# Recognizing an Aromatic Strand and Its Charged Rim on an IS200-like Protein

Exposed tryptophans surrounded by charged and polar groups pose a double problem: a partner must cover the broad rings while compensating any polar atoms it takes out of water. Such a site lies on a transposase IS200-like domain-containing protein from Acidobacteriota, the target here of a 65-residue helical minibinder.

Target sequence: MTYVITFACYGCHLHGTDSGSVDRTQNLPGTATIEPNSKRSEQERSQMDQPPYHLDRVRRDAVLKAIQEVCSNRCWSLLAAHVRSNHVHTVVDGEISPELIMNSFKSYASRRLNCLRLDPRGRKRWARHGSTRWLWKPQHVSAAMQYVIAEQGDAMSVLDGEHPD

Starting binder sequence: MTLKELRELLDKAVAEGTLEAMEKVAEQMKEVAKESADKYADDDAYDREFQELAKEMWKEIEKLQ

In silico complex, binder last:
Amino acid sequence: MTYVITFACYGCHLHGTDSGSVDRTQNLPGTATIEPNSKRSEQERSQMDQPPYHLDRVRRDAVLKAIQEVCSNRCWSLLAAHVRSNHVHTVVDGEISPELIMNSFKSYASRRLNCLRLDPRGRKRWARHGSTRWLWKPQHVSAAMQYVIAEQGDAMSVLDGEHPD
Amino acid sequence: MTLKELRELLDKAVAEGTLEAMEKVAEQMKEVAKESADKYADDDAYDREFQELAKEMWKEIEKLQ
């Protein structure tokens, strides 16, 4: 079964999350967003016990290697991956729950990030949930691979399973 | 097979409560995907319902592991 799996760094929002839809009206041209936004930001910061997590180049490369490692160890076919500064997209084929795949990605990624010794102990890295979708149509697999590899803006840490070199 | 029929198979497998029964549902969902790929290629409502069934199936399999 082929899945597209997306997960975010801690304190970062995915498009289509419940919290993301509230902020769209504040970003419209010609709206004053300073004062109302400060109260919302205060509540969000008071509910978070750590700042948002971001991936620099060294961390993105470590996360990508971790994803490749777990796919190799578990015999999952990694068709595409893109590690960006605040989220990860993957297209993966495996015969298990996509939620278990995503949790394995987070676990292996955290382990490799620990080995870099760049983060303090107990650093929260990943948002609680993510997005998983079964790509049960062949054209959905092709579209998801193109989206992950080519349609994310400037390339960061990216793997194309057809051209791994 | 229809998505309503798949829902009924899923409910029966959940009531049986075995990994073997749930794995048969997973295989049947793959067969329905093959049968439906051309007919429902651009049907967003069908795809959404298929995704909901798949998520329910995996949730129940995880309870058994």
């Amino acid at each position: 079964m082929t899945y597209v799996i997306t997960f975010a760094c801690y304190g970062c929002h995915l498009h289509g999350t419940d919290s993301g839809s509230v902020d769209r009206t504040q970003n419209l041209p010609g709206t004053a967003t300073i004062e109302p936004n400060s109260k919302r930001s205060e509540q969000e910061r008071s509910q978070m016990d750590q700042p948002p997590y971001h991936l620099d180049r060294v961390r993105r490369d470590a996360v990508l290697k971790a994803i490749q490692e777990v796919c190799s160890n578990r015999c999952w076919s990694l068709l595409a991956a893109h590690v960006r500064s605040n989220h990860v997209h993957t297209v993966v084929d495996g015969e298990i729950s996509p939620e278990l795949i995503m949790n394995s990605f987070k676990s292996y990624a955290s382990r490799r990030l620990n080995c870099l010794r760049l983060d303090p102990r107990g650093r929260k890295r990943w948002a609680r949930h993510g997005s998983t979708r079964w790509l049960w149509k062949p054209q959905h697999v092709s579209a998801a691979m193109q989206y992950v590899i080519a349609e994310q803006g400037d390339a960061m840490s990216v793997l194309d399973g057809e051209h791994p070199d | 097979m229809t998505l309503k029929e798949l829902r009924e198979l899923l409910d029966k497998a959940v009531a049986e409560g075995t990994l073997e029964a749930m794995e048969k549902v997973a295989e049947q969902m793959k067969e329905v995907a093959k049968e439906s790929a051309d007919k429902y290629a651009d049907d967003d409502a069908y795809d959404r319902e298929f995704q909901e069934l798949a998520k329910e199936m995996w949730k129940e399999i995880e309870k058994l592991q």

All structures and effects on binding are computed rather than measured, reflecting how a structure prediction model judges the interface.

The binder's second and third helices lie over the target's Trp134 and Trp136 and extend to its Met1, Tyr3 and the stretch from Glu95 to Pro98. Each step swaps binder residues in the current lead, the best design so far.

## Polar contacts along the third helix

The first swap, Asp47 to Gln, comes out far behind the starting design in the prediction. The aspartate forms a salt bridge with target Arg133 and a hydrogen bond to Trp136. Neutral glutamine cannot supply that charge pairing, a likely cause, although its own placement is uncertain.

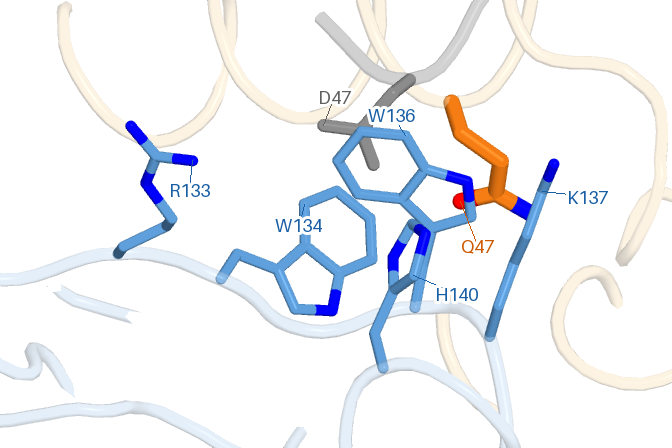
Asp47 to Gln near target Arg133 and Trp136, with the old side chain gray, the new one orange and target residues blue. Throughout, dashed lines are the polar contacts of just the one model drawn; some don't hold up in repeat predictions, and the text doesn't count them.

Glu62 to Gln is expected to give a weaker binder. The amide keeps the hydrogen bond to target Ser97 and also rests against that serine, so the contacts do not explain the loss.

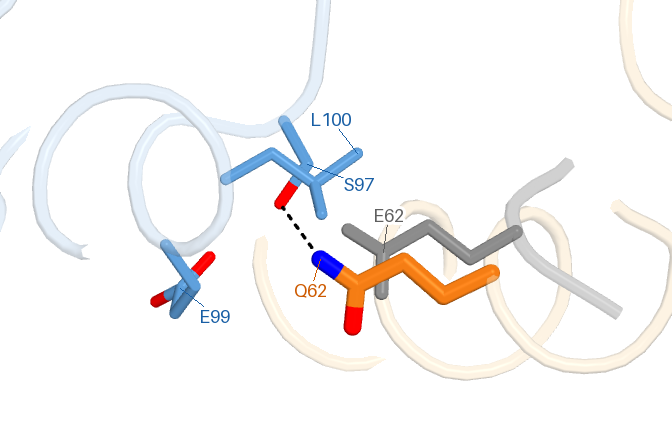
Glu62 to Gln beside target Ser97, Glu99 and Leu100.

## The connecting loop and the third helix

Ala41 to Ser in the loop, together with Trp58 to Thr in the third helix, falls behind in the prediction. Residue 41 keeps its backbone hydrogen bond to target Lys137 and adds one to Gln139. Trp58 covers target Met1, Ile96, Ser97 and Pro98 and hydrogen-bonds to Tyr3, whereas the small threonine reaches only Pro98. Binder Lys30 also loses its salt bridge to target Glu95. The missing ring is a plausible cause, but the swaps are not separated.

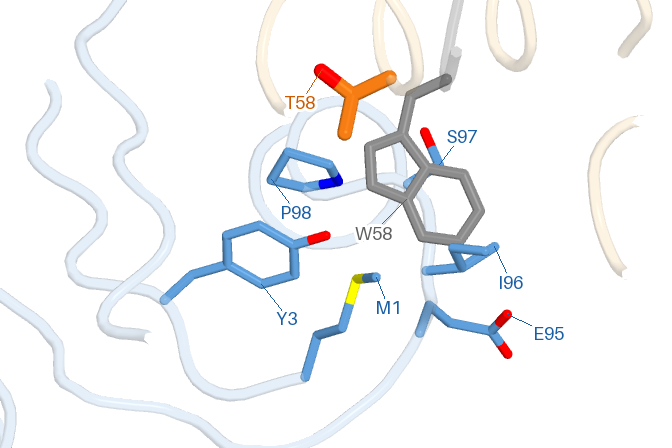
Trp58 to Thr among target Met1, Tyr3 and Glu95 through Pro98.

Pairing Lys55 to Arg with Glu62 to Lys leaves the prediction about level, and the starting design remains the current lead. Either side chain at 55 only grazes target Thr132. Lys62 gives up the hydrogen bond to target Ser97, suggesting that this bond is dispensable or offset by small shifts elsewhere.

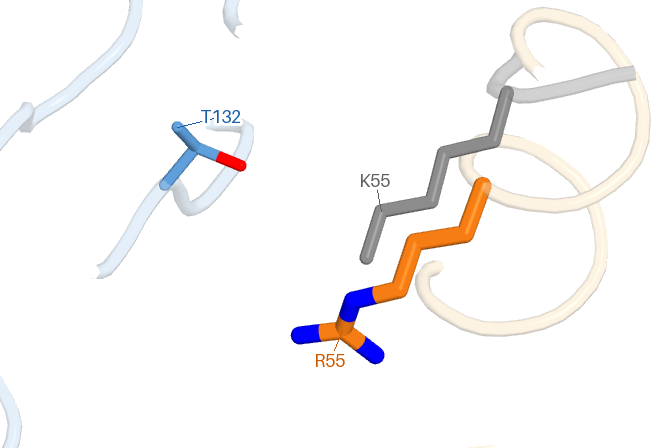
Lys55 to Arg near target Thr132.

With Tyr46 to Phe, the design is expected to be a stronger binder and becomes the current lead. Both rings lie against target Trp136, while contact with target Trp134 passes from binder Lys30 to Ala33. Removing the hydroxyl may make the ring easier to bury.

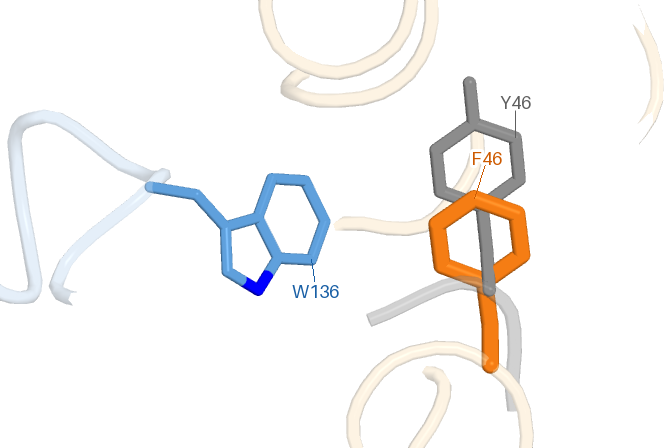
Tyr46 to Phe beside target Trp136.

On this new background, Glu62 to Asp comes out behind in the prediction. The shorter acid still hydrogen-bonds to target Ser97 and touches Leu100, and it no longer sits close to the like-charged Glu99. It loses some packing against Ser97, but the contacts offer no clear explanation.

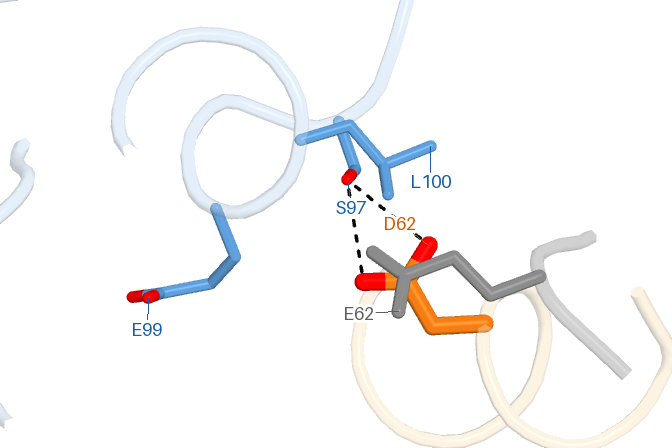
Glu62 to Asp with target Ser97, Glu99 and Leu100.

## The second helix, facing target Met1 and Glu95

Lys30 to Gln is expected to make a much weaker binder. Both residues touch target Met1, but only lysine forms a salt bridge with Glu95. The positive charge therefore appears to be what matters.

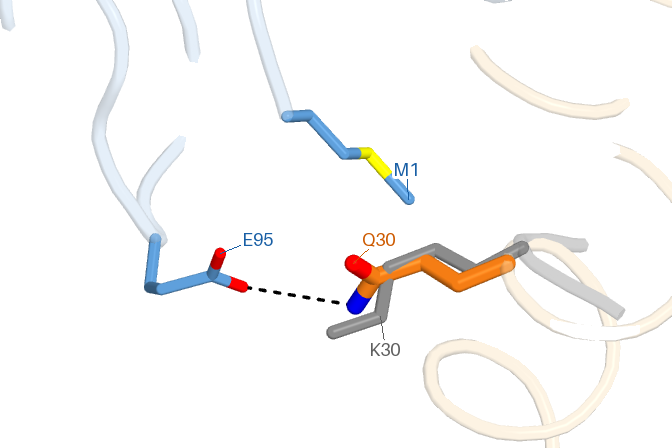
Lys30 to Gln opposite target Met1 and Glu95.

One helical turn away, Ala26 to Arg comes out ahead in the prediction and is carried forward with Phe46. Alanine scarcely reaches target Met1. Arginine lies against it and joins binder Lys30 in pairing with target Glu95, so length and charge probably both contribute.

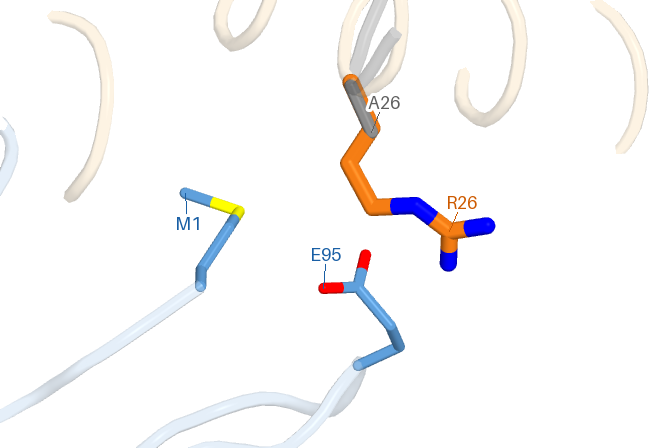
Ala26 to Arg opposite target Met1 and Glu95.

The next step, Arg26 to Leu, yields a weaker predicted binder, so arginine stays. Leucine contacts target Met1 and Trp134 but cannot pair with Glu95, and binder Trp58 loses its hydrogen bond to target Tyr3. Extra nonpolar contact seems a poor substitute for these polar links.

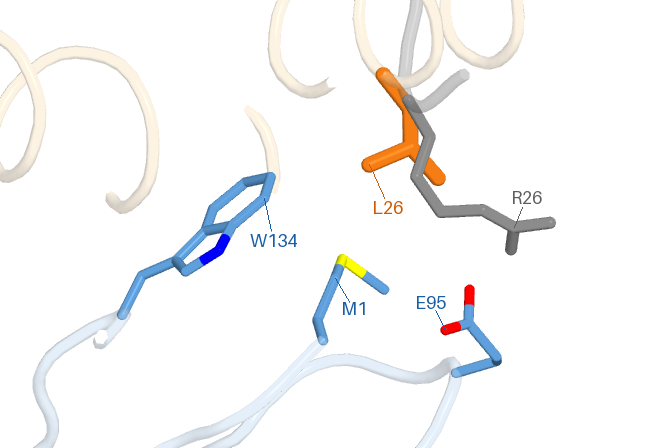
Arg26 to Leu near target Met1, Glu95 and Trp134.

## The tryptophan strand and the patch around target Tyr3

In the third helix, Gln51 to Met lands far behind the current lead in the prediction. Glutamine rests on target Trp134 and hydrogen-bonds to its backbone, while methionine lacks that bond and leans on Arg133 and Trp136. Binder Asp47 switches its salt bridge from target Arg133 to Lys137, and binder Phe46 loses touch with target Trp136. The amide may help hold the helix in register with the strand.

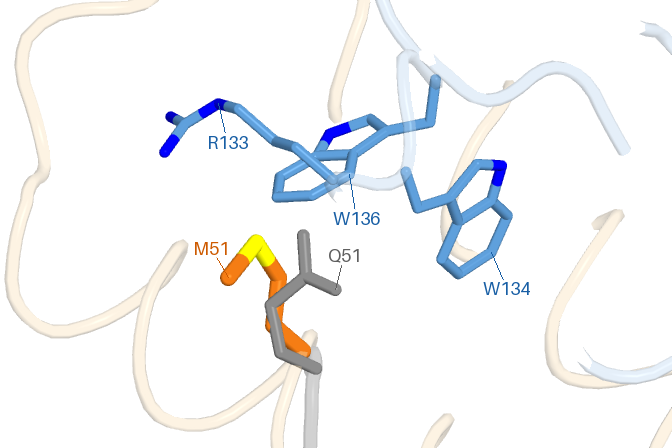
Gln51 to Met beside target Arg133, Trp134 and Trp136.

A much weaker binder is also expected from Trp58 to Ile. Isoleucine touches target Tyr3, Ser97 and Pro98, but loses the hydrogen bond to Tyr3 and the contact with Met1, Glu95 and Ile96. Hydrophobicity alone apparently cannot replace a broad ring bearing a hydrogen-bond donor.

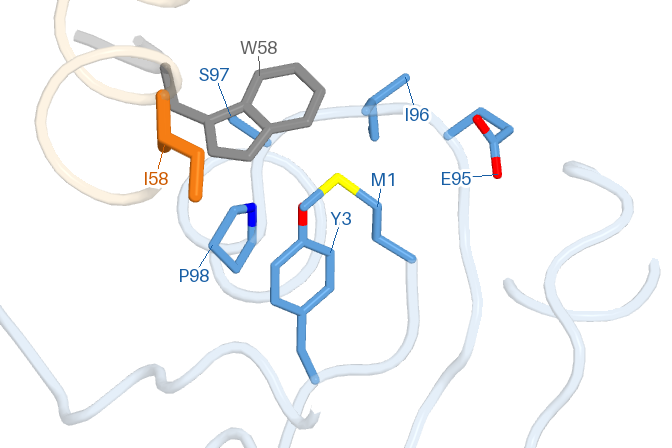
Trp58 to Ile among target Met1, Tyr3 and Glu95 through Pro98.

Ala37 to Gln in the second helix and Met57 to Trp in the third together come out far behind in the prediction. Residue 37 only skims target Trp136 through Pro138 in either form. Met57 rests on target Met1, whereas the bulkier tryptophan finds no lasting partner, and binder Arg26 and Lys30 also lose hold of that methionine. Disturbed packing there may be responsible, though neither swap can be singled out.

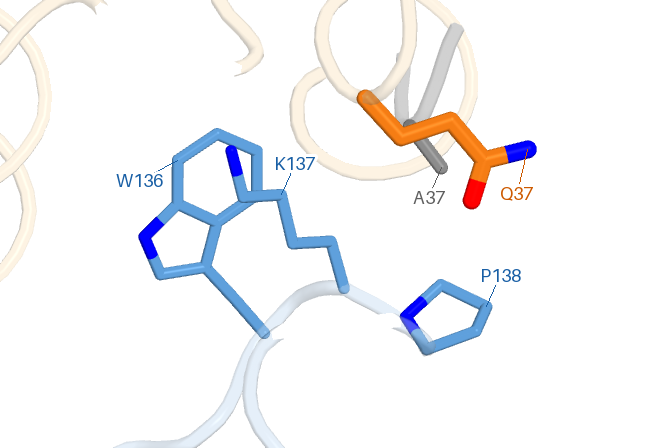
Ala37 to Gln near target Trp136, Lys137 and Pro138.

Combining Phe50 to Met with Ala54 to Asn, both in the third helix, gives a stronger predicted binder, and both enter the current lead. Flexible methionine covers target Trp134 and Trp136 as phenylalanine does. Asparagine retains alanine's contact with Trp134 and adds a hydrogen bond to target Tyr3. That bond is an attractive explanation, but the gain belongs to the pair.

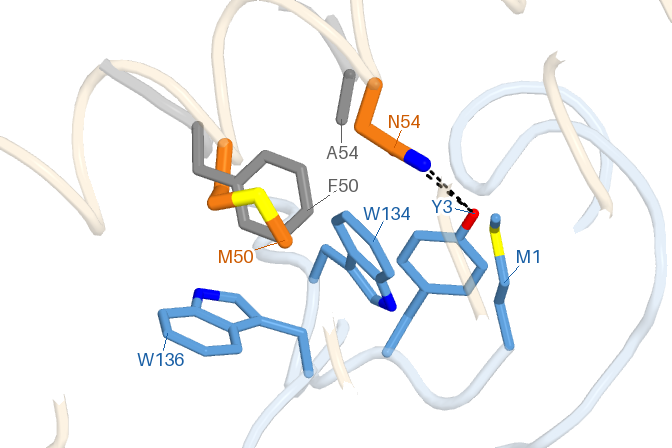
Phe50 to Met and Ala54 to Asn with target Met1, Tyr3, Trp134 and Trp136.

## The flanks of the interface

Lys30 to Trp with Ala41 to Tyr is expected to bind far more weakly. Trp30 merely brushes target Trp134, giving up lysine's contact with Met1 and salt bridge to Glu95. In the loop, Tyr41 preserves the backbone bond to target Lys137 and adds contact with Gln139. The result fits a need for positive charge at 30, although the tyrosine may share the blame.

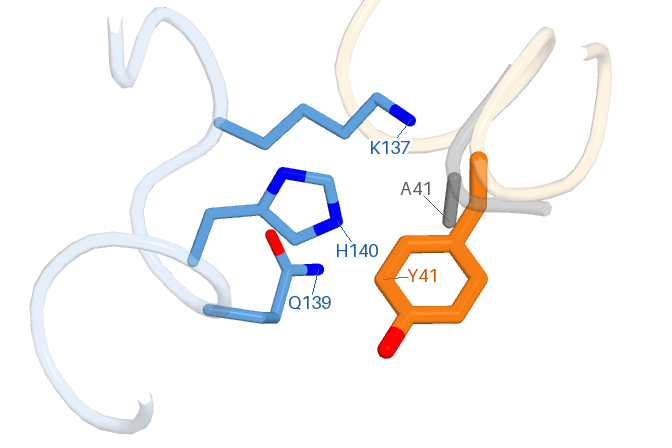
Ala41 to Tyr beside target Lys137, Gln139 and His140.

## The central face of the third helix

The prediction puts Gln51 to Asn plus Asn54 to His behind the current lead. Asn51 still bonds to the backbone of target Trp134, and His54 keeps the bond to target Tyr3 while reaching Met1 and Pro98. Binder Met57, however, loses contact with target Met1. With the hydrogen bonds intact, the cause is unclear; a shorter amide or a crowding ring could worsen the fit.

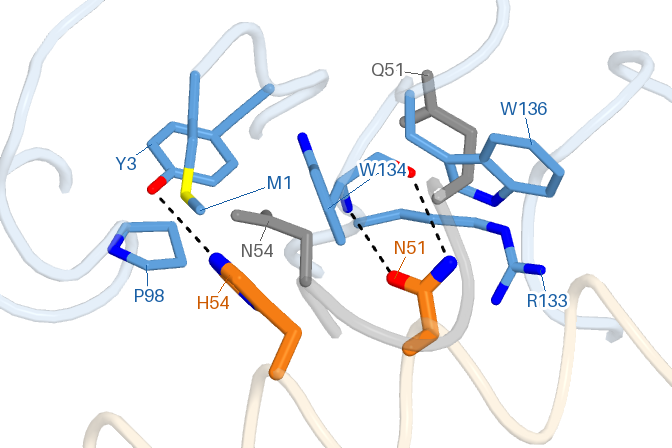
Gln51 to Asn and Asn54 to His near target Met1, Tyr3, Pro98, Arg133 and Trp134.

Met50 to Ile with Trp58 to Met is expected to be a weaker binder. Ile50 still touches target Trp134 and Trp136. Met58 keeps contact with target Ile96 and Ser97 but loses Glu95, Pro98 and the bond to Tyr3. This echoes the other replacements of Trp58, though a cost from the branched isoleucine cannot be excluded.

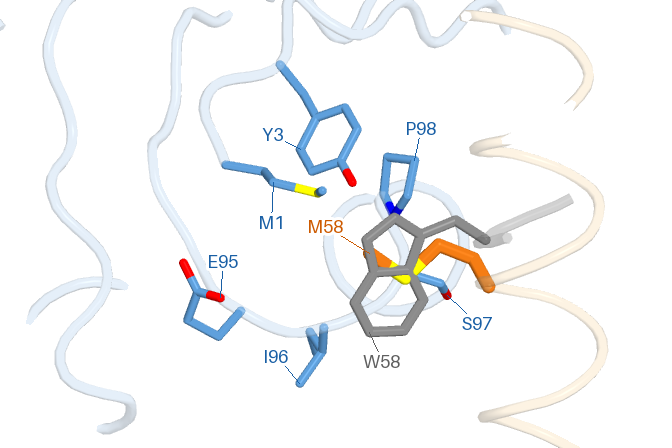
Trp58 to Met among target Met1, Tyr3 and Glu95 through Pro98.

## The interface as a whole

The best design carries Ala26 to Arg, Tyr46 to Phe, Phe50 to Met and Ala54 to Asn. It comes out far ahead of the start in the prediction, with a confidently modelled interface.

Final binder sequence: MTLKELRELLDKAVAEGTLEAMEKVREQMKEVAKESADKYADDDAFDREMQELNKEMWKEIEKLQ

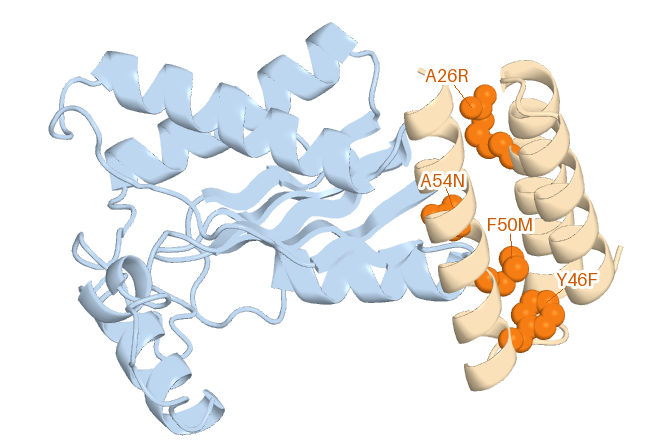
The final complex, with the target pale blue, the binder pale orange and side chains that differ from the start as orange spheres.

The predictions favor nonpolar cover over target Trp134 and Trp136, supplied by binder Met29, Ala33, Phe46 and Met50. Around this core they favor complementary charges: binder Asp47 against target Arg133, and binder Arg26 and Lys30 against target Glu95. They also favor side chains that both pack and hydrogen-bond, namely binder Gln51 at the backbone of target Trp134 and binder Trp58 at target Tyr3. Binder Asn54 plays a similar role, though it is favored only as tested alongside Met50.

The swaps to avoid, by the same predictions, are those that remove the charge at binder positions 26, 30 or 47, strip the amide from 51, or shrink the tryptophan at 58. At 62, glutamate is preferred to glutamine or aspartate for reasons that remain unclear. Tryptophan at 30 or 57, each tried within a pair, finds little to hold and is disfavored.